An arginine stands out among the mostly small or hydrophobic residues of this site, a patch of strands and loops on a LysM domain-containing protein from Gualtarvirus. The binder is an antibody Fv, numbered sequentially along each chain. All structures and binding effects here are predicted by computation, not measured.

Target: MKILLTDVILNTTIMVESNFIISAMSTDSGTAIRYHTGDDNSATTVVAEPIHYITNACNHEFRVYYVKPGDTLSEIAQVLGVSMSHLIKSNPNIVNPDRIYPMQVLKY

Starting design: VH: EVQLVESGGGLVQPGRSLRLSCAASGFTFSDYDMHWVRQAPGKGLEWVSGIFAPSDNTGYADSVKGRFTISRDNAKNSLYLQMNSLRAEDTALYYCAKGPVINGIYRRIFDVWGQGTMVTVSS VL: DIQMTQSPSSVSASVGDRVTITCRATQGLFDEVAWYQQKPGKAPKLLIYAASKLQSGVPSRFSGSGSGTDFTLTISSLQPEDFATYYCQQGLFLPFTFGGGTKVEIK

A model of the two together, with the target as the first chain:
Amino acid sequence: MKILLTDVILNTTIMVESNFIISAMSTDSGTAIRYHTGDDNSATTVVAEPIHYITNACNHEFRVYYVKPGDTLSEIAQVLGVSMSHLIKSNPNIVNPDRIYPMQVLKY
Amino acid sequence: EVQLVESGGGLVQPGRSLRLSCAASGFTFSDYDMHWVRQAPGKGLEWVSGIFAPSDNTGYADSVKGRFTISRDNAKNSLYLQMNSLRAEDTALYYCAKGPVINGIYRRIFDVWGQGTMVTVSS
Amino acid sequence: DIQMTQSPSSVSASVGDRVTITCRATQGLFDEVAWYQQKPGKAPKLLIYAASKLQSGVPSRFSGSGSGTDFTLTISSLQPEDFATYYCQQGLFLPFTFGGGTKVEIK
Repeated sequence: MKILLTDVILNTTIMVESNFIISAMSTDSGTAIRYHTGDDNSATTVVAEPIHYITNACNHEFRVYYVKPGDTLSEIAQVLGVSMSHLIKSNPNIVNPDRIYPMQVLKY
Repeated sequence: EVQLVESGGGLVQPGRSLRLSCAASGFTFSDYDMHWVRQAPGKGLEWVSGIFAPSDNTGYADSVKGRFTISRDNAKNSLYLQMNSLRAEDTALYYCAKGPVINGIYRRIFDVWGQGTMVTVSS
Repeated sequence: DIQMTQSPSSVSASVGDRVTITCRATQGLFDEVAWYQQKPGKAPKLLIYAASKLQSGVPSRFSGSGSGTDFTLTISSLQPEDFATYYCQQGLFLPFTFGGGTKVEIK
């Protein structure tokens, strides 16, 4: 899937394949991303879009949520736009839906 | 075969202006990032400014923002640095540098350098 | 701005020695670090890009490693022509920045 991003250095729209994105990090200067360029090479850029824009645009393949203090699964499901049952099914390691803890990683 | 030749340096008083030029040859000038990098006598390297292909957006070091302007004329294969309100701390050898394209990606590095042109800002 | 702290500032070494130079960034850079060699009176020369990729025409005794904030340039067997000053440079965040340099001298 192609993602439209605003390259900070070029100040223009660039197109990046979502399945080529290796990693991303939020910074004070924007979101730094690392991606495959082929032939065992990788490149990076900084984009103006916040990291959640990138994770949302990546759809289905690259969706993780880090549990925050005070979160519940139902609130997280509402924020992420998925059903509670989908969130539970995507995380088979959750035995009790009422017992989640900060920094726990949820797939969705 | 790729060559970058700087000119326009000299001795100037603080508060005055200079314009540096860089003549490029041996590559399709408009396809590549171009930069100015400076080195004060006996000191390290400092990136000053860049103009980035293909958008021609520009960037500047904090120490020169608002005083220096980078530009290029693709028809003349020439890069420019307009330096206004010069200060003693701008005294340096100014290099013109080219950024590469590697596997279709612009890298923010300097693969070819000129010889430099000396700017001395002194009373 | 990203500070690049280079160490040591100088090293005294003999021909044949292994020389290791480090560069530490104040921000994660993935692999967007380059290394340059500069001899007196000459322009810098690109040696390594993307932390570990050898630039064309550079001898294989030069190598780079690292990611994130910590980066290393290694000369596996120092040659007479390798006595120079070496700089790291980050190319991810504006403004682009260099390390302070490491002078490699004959012992």

At the start, heavy Phe52, Pro54, Ser55 and Asn57 gather around target Ile9 and Leu10. Light Phe30 lies across target Met25, Ala32, Ile33, Arg34 and Thr44, while light Asp31 forms a salt bridge with that arginine.

Round 1 tries light Phe93Lys, and the modelled interface is essentially unchanged. Lysine keeps the ring's contact with target Thr27 but trades Ser29 and Val46 for a salt bridge to Asp28. Gain and loss seem to cancel, and the starting design stays.

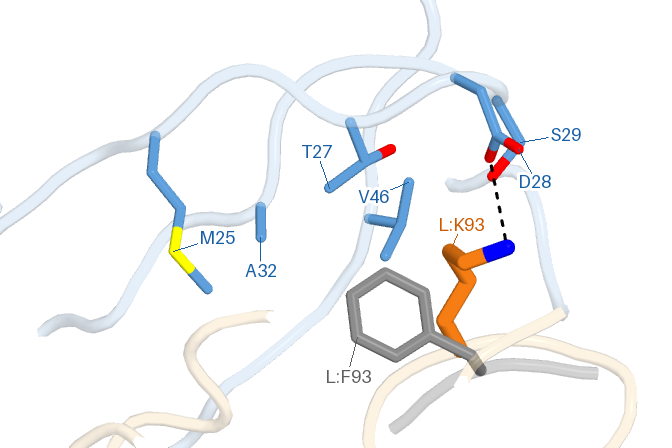
Light Phe93Lys near target Thr27, Asp28 and Val46, with the old side chain gray, the new orange and the target blue. Only one of the repeated predictions is pictured each time, with dashes for its possible hydrogen bonds; the description keeps to bonds found in a majority of the models.

Round 2 combines heavy Ile105Thr, light Gln27Tyr and light Phe96Asp, which the calculation disfavors. The pose shifts. Threonine meets target Asn41 and Ser42 instead of Thr37 and Ala43, and tyrosine settles against target Met25 and Thr27. Aspartate abandons the phenylalanine's contact with target Ile9. Lost hydrophobic packing may be the cost, though no replacement is isolated.

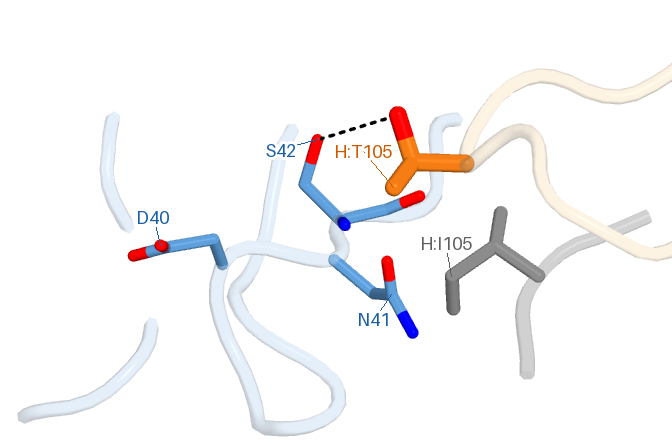
Heavy Ile105Thr near target Asn41 and Ser42, with the old binder laid onto the new pose.

With light Gln27Tyr, Asp31Gln and Phe93Gln in round 3, the modelled interface improves. Tyrosine rests against target Asp28, light Gln31 lies along target Arg34 without the salt bridge, and light Gln93 swaps ring packing for hydrogen bonds to target Thr27 and Asp28. The credit cannot be divided, and all three carry forward in the best design so far.

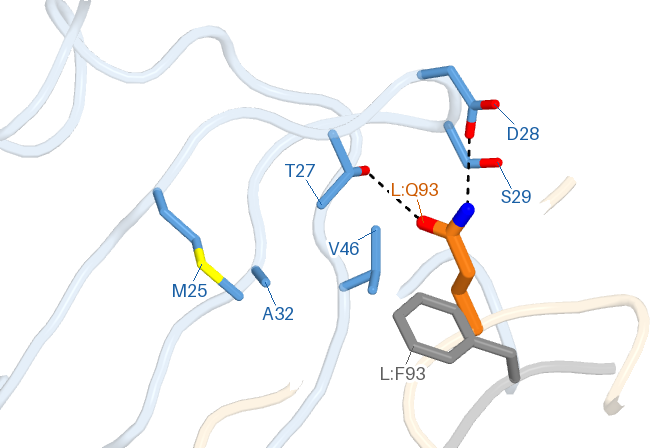
Light Phe93Gln beside target Thr27 and Asp28.

Round 4 makes the reversions light Gln31Asp and Gln93Phe, and the modelled interface deteriorates. Aspartate finds no lasting partner where glutamine touched target Arg34. Phenylalanine covers target Thr27, Ala32 and Val46 but gives up the hydrogen bonds, and light Tyr27 leaves target Asp28. Both glutamines stay.

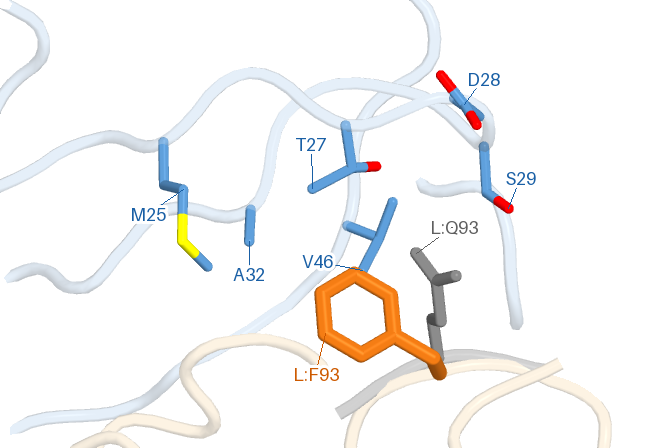
Light Gln93Phe among target Thr27, Ala32 and Val46.

Heavy Val101Tyr joins light Gln31Asp and Gln93Phe in round 5, a set the calculation strongly disfavors. Aspartate regains its salt bridge to target Arg34, and phenylalanine sits much as in round 4. The deeper setback points to the tyrosine, but neither it nor the valine steadily touches the target, so the contacts leave this unexplained.

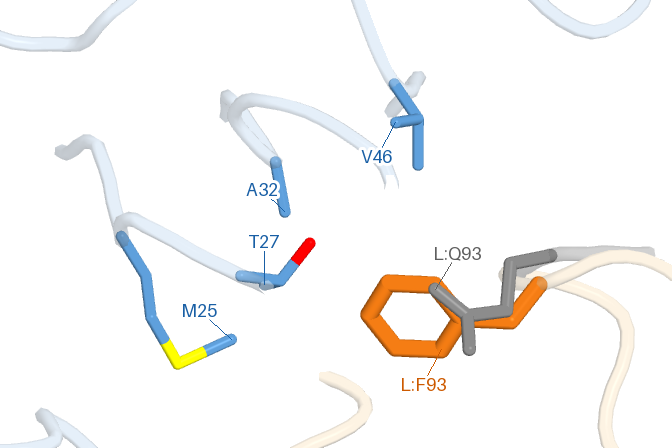
Light Gln93Phe near target Thr27 and Val46, with the old binder laid onto the new pose.

In round 6, light Phe30His makes the modelled interface deteriorate sharply. Phenylalanine spans target Ser23, Ala24, Met25, Ala32, Ile33, Arg34 and Thr44, whereas the variant cannot be placed reliably. A smaller, more polar ring probably suits this largely nonpolar surface poorly.

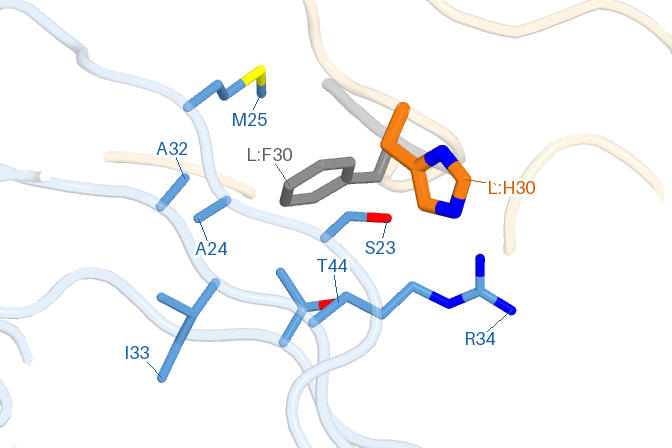
Light Phe30His laid onto the earlier pose, near target Met25, Ala32 and Arg34.

Round 7 brings heavy Ala53Leu, heavy Asn103Gln and light Phe30Tyr, and is heavily disfavored by the calculation. No dependable binding mode emerges. The original heavy residues only graze target Leu10 and Asn41, respectively, so suspicion falls on the much more engaged light Phe30.

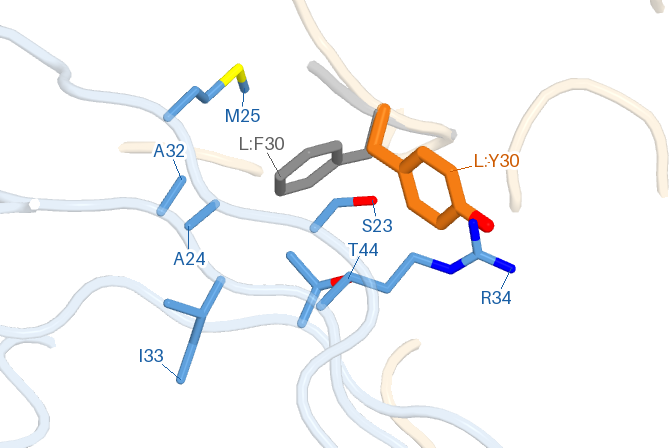
Light Phe30Tyr laid onto the earlier pose, near target Met25, Ile33 and Arg34.

Heavy Asn57Glu and light Gly28Val come together in round 8, and the modelled interface deteriorates badly, leaving the pose uncertain. Asparagine hydrogen-bonds to the backbone of target Ile9, and glutamate lacks its donor group. Valine could also strain the loop where glycine skims target Met25. Either might be responsible.

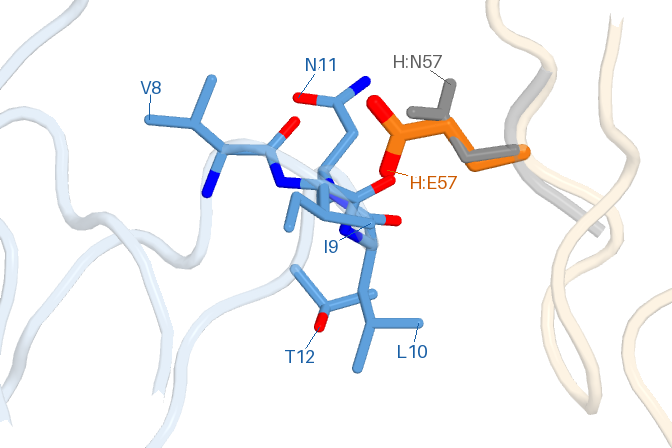
Heavy Asn57Glu laid onto the earlier pose, near target Ile9, Leu10 and Asn11.

Round 9 tests light Phe30Tyr alone, and the calculation strongly disfavors it. Again there is no trustworthy pose, so this replacement would suffice to explain round 7. The phenylalanine's seat around target Ala32 and Ile33 apparently cannot accommodate an added hydroxyl.

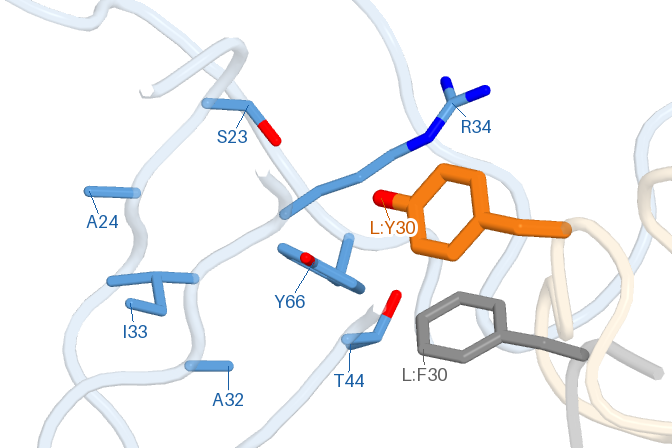
Light Phe30Tyr with target Ala32, Ile33, Arg34 and Tyr66.

Round 10 pairs heavy Pro54Val with light Gln93Phe, and the modelled interface improves. Valine presses against target Leu10, which proline now only brushes, and heavy Phe52 also reaches that leucine. Light Phe93 exchanges hydrogen bonds for contact with target Thr27, Ala32 and Val46. Fuller hydrophobic coverage plausibly helps, and both replacements enter the best design so far. This also suggests that the phenylalanine was not the main problem in round 4.

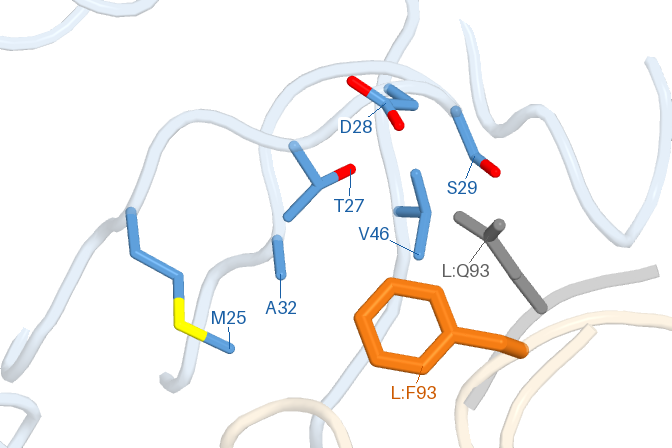
Light Gln93Phe beside target Thr27, Asp28, Ala32 and Val46.

For heavy Phe52Val, heavy Asn103Thr and light Tyr27Arg in round 11, the modelled interface deteriorates greatly. The original residues cover target Ile9 and Leu10, touch Asn41 and hydrogen-bond to Asp28, respectively, while the variant has no convincing placement. Shrinking the ring may uncover the hydrophobic loop, but the three effects cannot be separated.

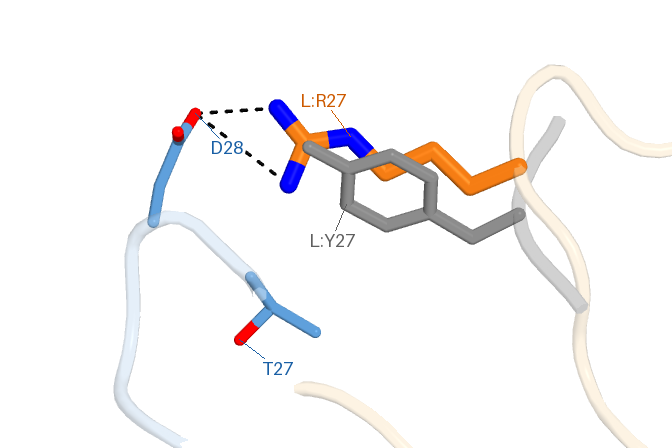
Light Tyr27Arg near target Thr27 and Asp28.

Light Tyr27Gln, in round 12, is favored by the calculation and gives the best design so far. Glutamine touches target Thr27 in place of tyrosine's hydrogen bond to Asp28, and light Phe93 gains target Ser29. The slimmer side chain may let that ring settle better, and the tyrosine appears dispensable despite its place in round 3.

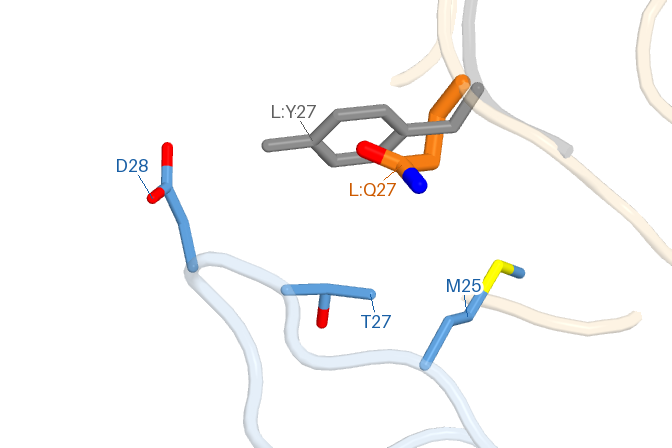
Light Tyr27Gln near target Met25, Thr27 and Asp28.

Round 13 introduces heavy Ser55Asp and light Phe30Leu, and the modelled interface deteriorates severely, with no credible pose. Aspartate puts a charge where serine hydrogen-bonds to the backbone of target Leu10. Leucine is hydrophobic but lacks the flat face that phenylalanine spreads from target Met25 to Thr44. Both could contribute.

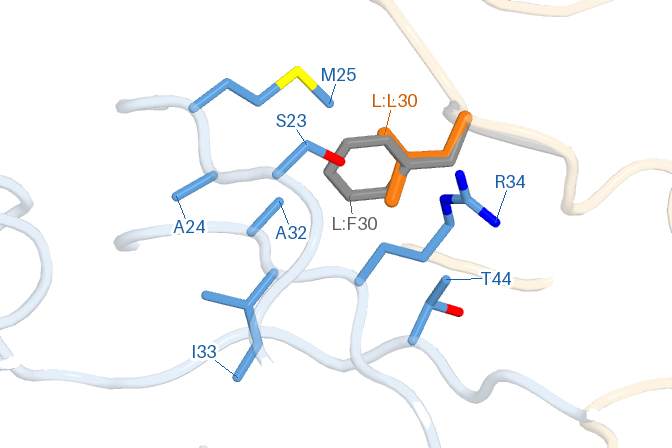
Light Phe30Leu laid onto the earlier pose, near target Met25, Ala32 and Thr44.

The calculation strongly disfavors light Leu94Pro in round 14. Proline still touches target Ile9, but heavy Arg108 loses both that residue and its hydrogen bond to the backbone of target Thr44. Proline's constrained backbone may reshape the loop and disturb its neighbors.

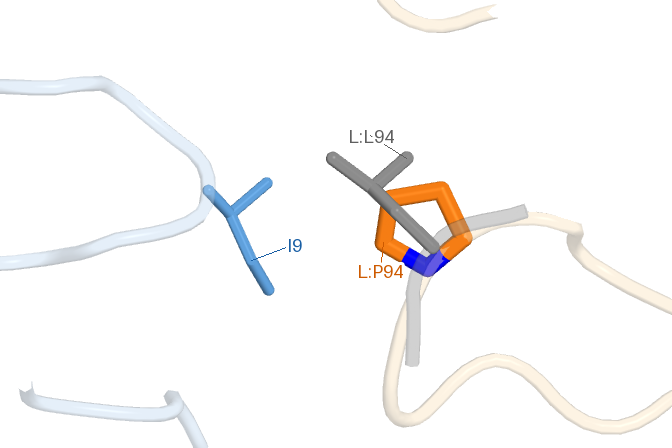
Light Leu94Pro beside target Ile9.

With light Leu92Asn in round 15, the modelled interface deteriorates steeply. Leucine lies along target Thr44, Thr45 and Val46, while the asparagine variant cannot be positioned with confidence. An amide is likely a poor partner for these methyl-bearing side chains.

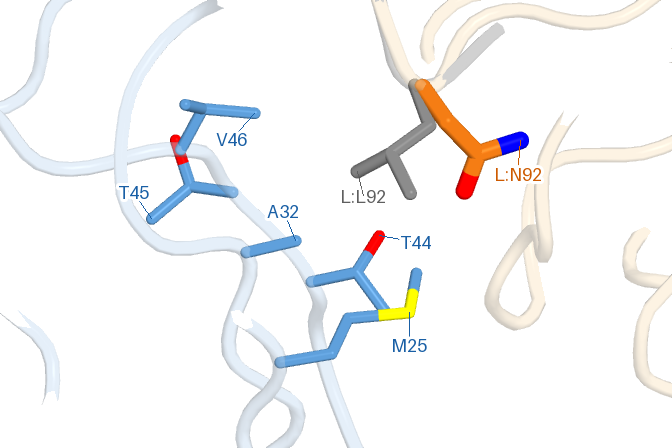
Light Leu92Asn laid onto the earlier pose, near target Thr44, Thr45 and Val46.

Round 16 makes heavy Val54Arg and Asn57Asp, a pair strongly disfavored by the calculation. Arginine still touches target Leu10, but aspartate hydrogen-bonds to target Asn11, giving up the Ile9 backbone and Leu10. Heavy Asn103 also loses its hydrogen bond to target Asn41. Charges beside the hydrophobic loop may be unwelcome, though neither is tested alone.

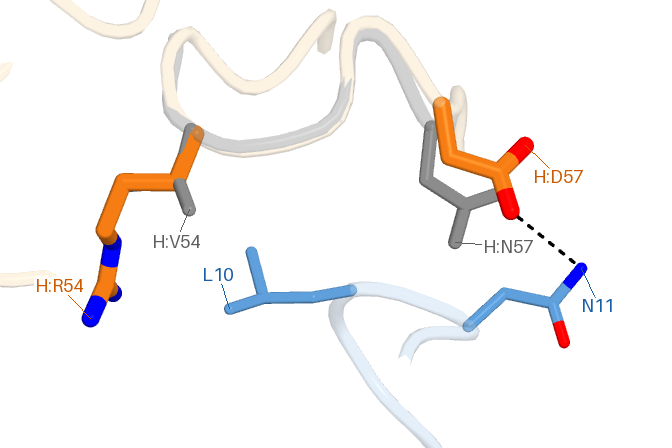
Heavy Val54Arg and Asn57Asp near target Leu10 and Asn11, with the old binder laid onto the new pose.

The overall best is the round 12 design, predicted to be far better than the start and to have a confidently placed interface. Only heavy Pro54Val and light Asp31Gln remain as differences, and that glutamine now hydrogen-bonds to target Ser42.

Final design: VH: EVQLVESGGGLVQPGRSLRLSCAASGFTFSDYDMHWVRQAPGKGLEWVSGIFAVSDNTGYADSVKGRFTISRDNAKNSLYLQMNSLRAEDTALYYCAKGPVINGIYRRIFDVWGQGTMVTVSS VL: DIQMTQSPSSVSASVGDRVTITCRATQGLFQEVAWYQQKPGKAPKLLIYAASKLQSGVPSRFSGSGSGTDFTLTISSLQPEDFATYYCQQGLFLPFTFGGGTKVEIK

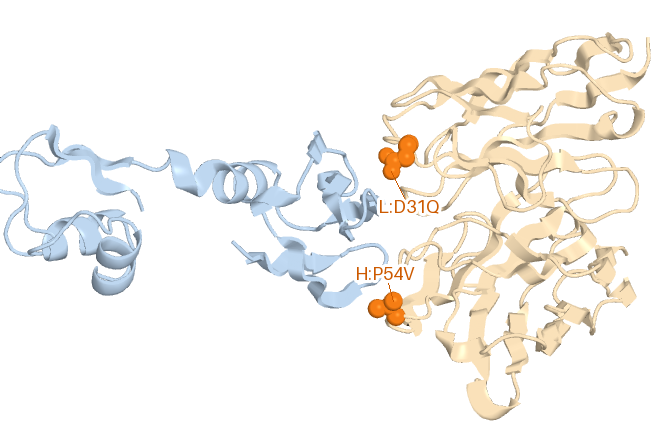
The final complex, target pale blue and binder pale orange, with side chains that differ from the start as orange spheres.

The predictions favor hydrophobic cover on two parts of this target. On the strands, light Phe30 supplies a plain aromatic ring over target Met25, Ala32 and Ile33, and light Leu92 a nonpolar partner for target Thr44 to Val46. Light position 93 is more tolerant, and glutamine serves at light 27 and 31, with no apparent need for a salt bridge to target Arg34. Around target Ile9 and Leu10, the favored design has hydrophobic heavy Phe52, heavy Val54 and light Leu94, with neutral heavy Ser55 and Asn57 bonding to the backbone. Heavy Arg108 and light Glu32 hydrogen-bond to target Thr44.

The calculation argues most clearly against histidine or tyrosine at light 30, asparagine at light 92 and proline at light 94. Charges at heavy 54, 55 and 57 also look unfavorable, though that evidence comes only from combined replacements.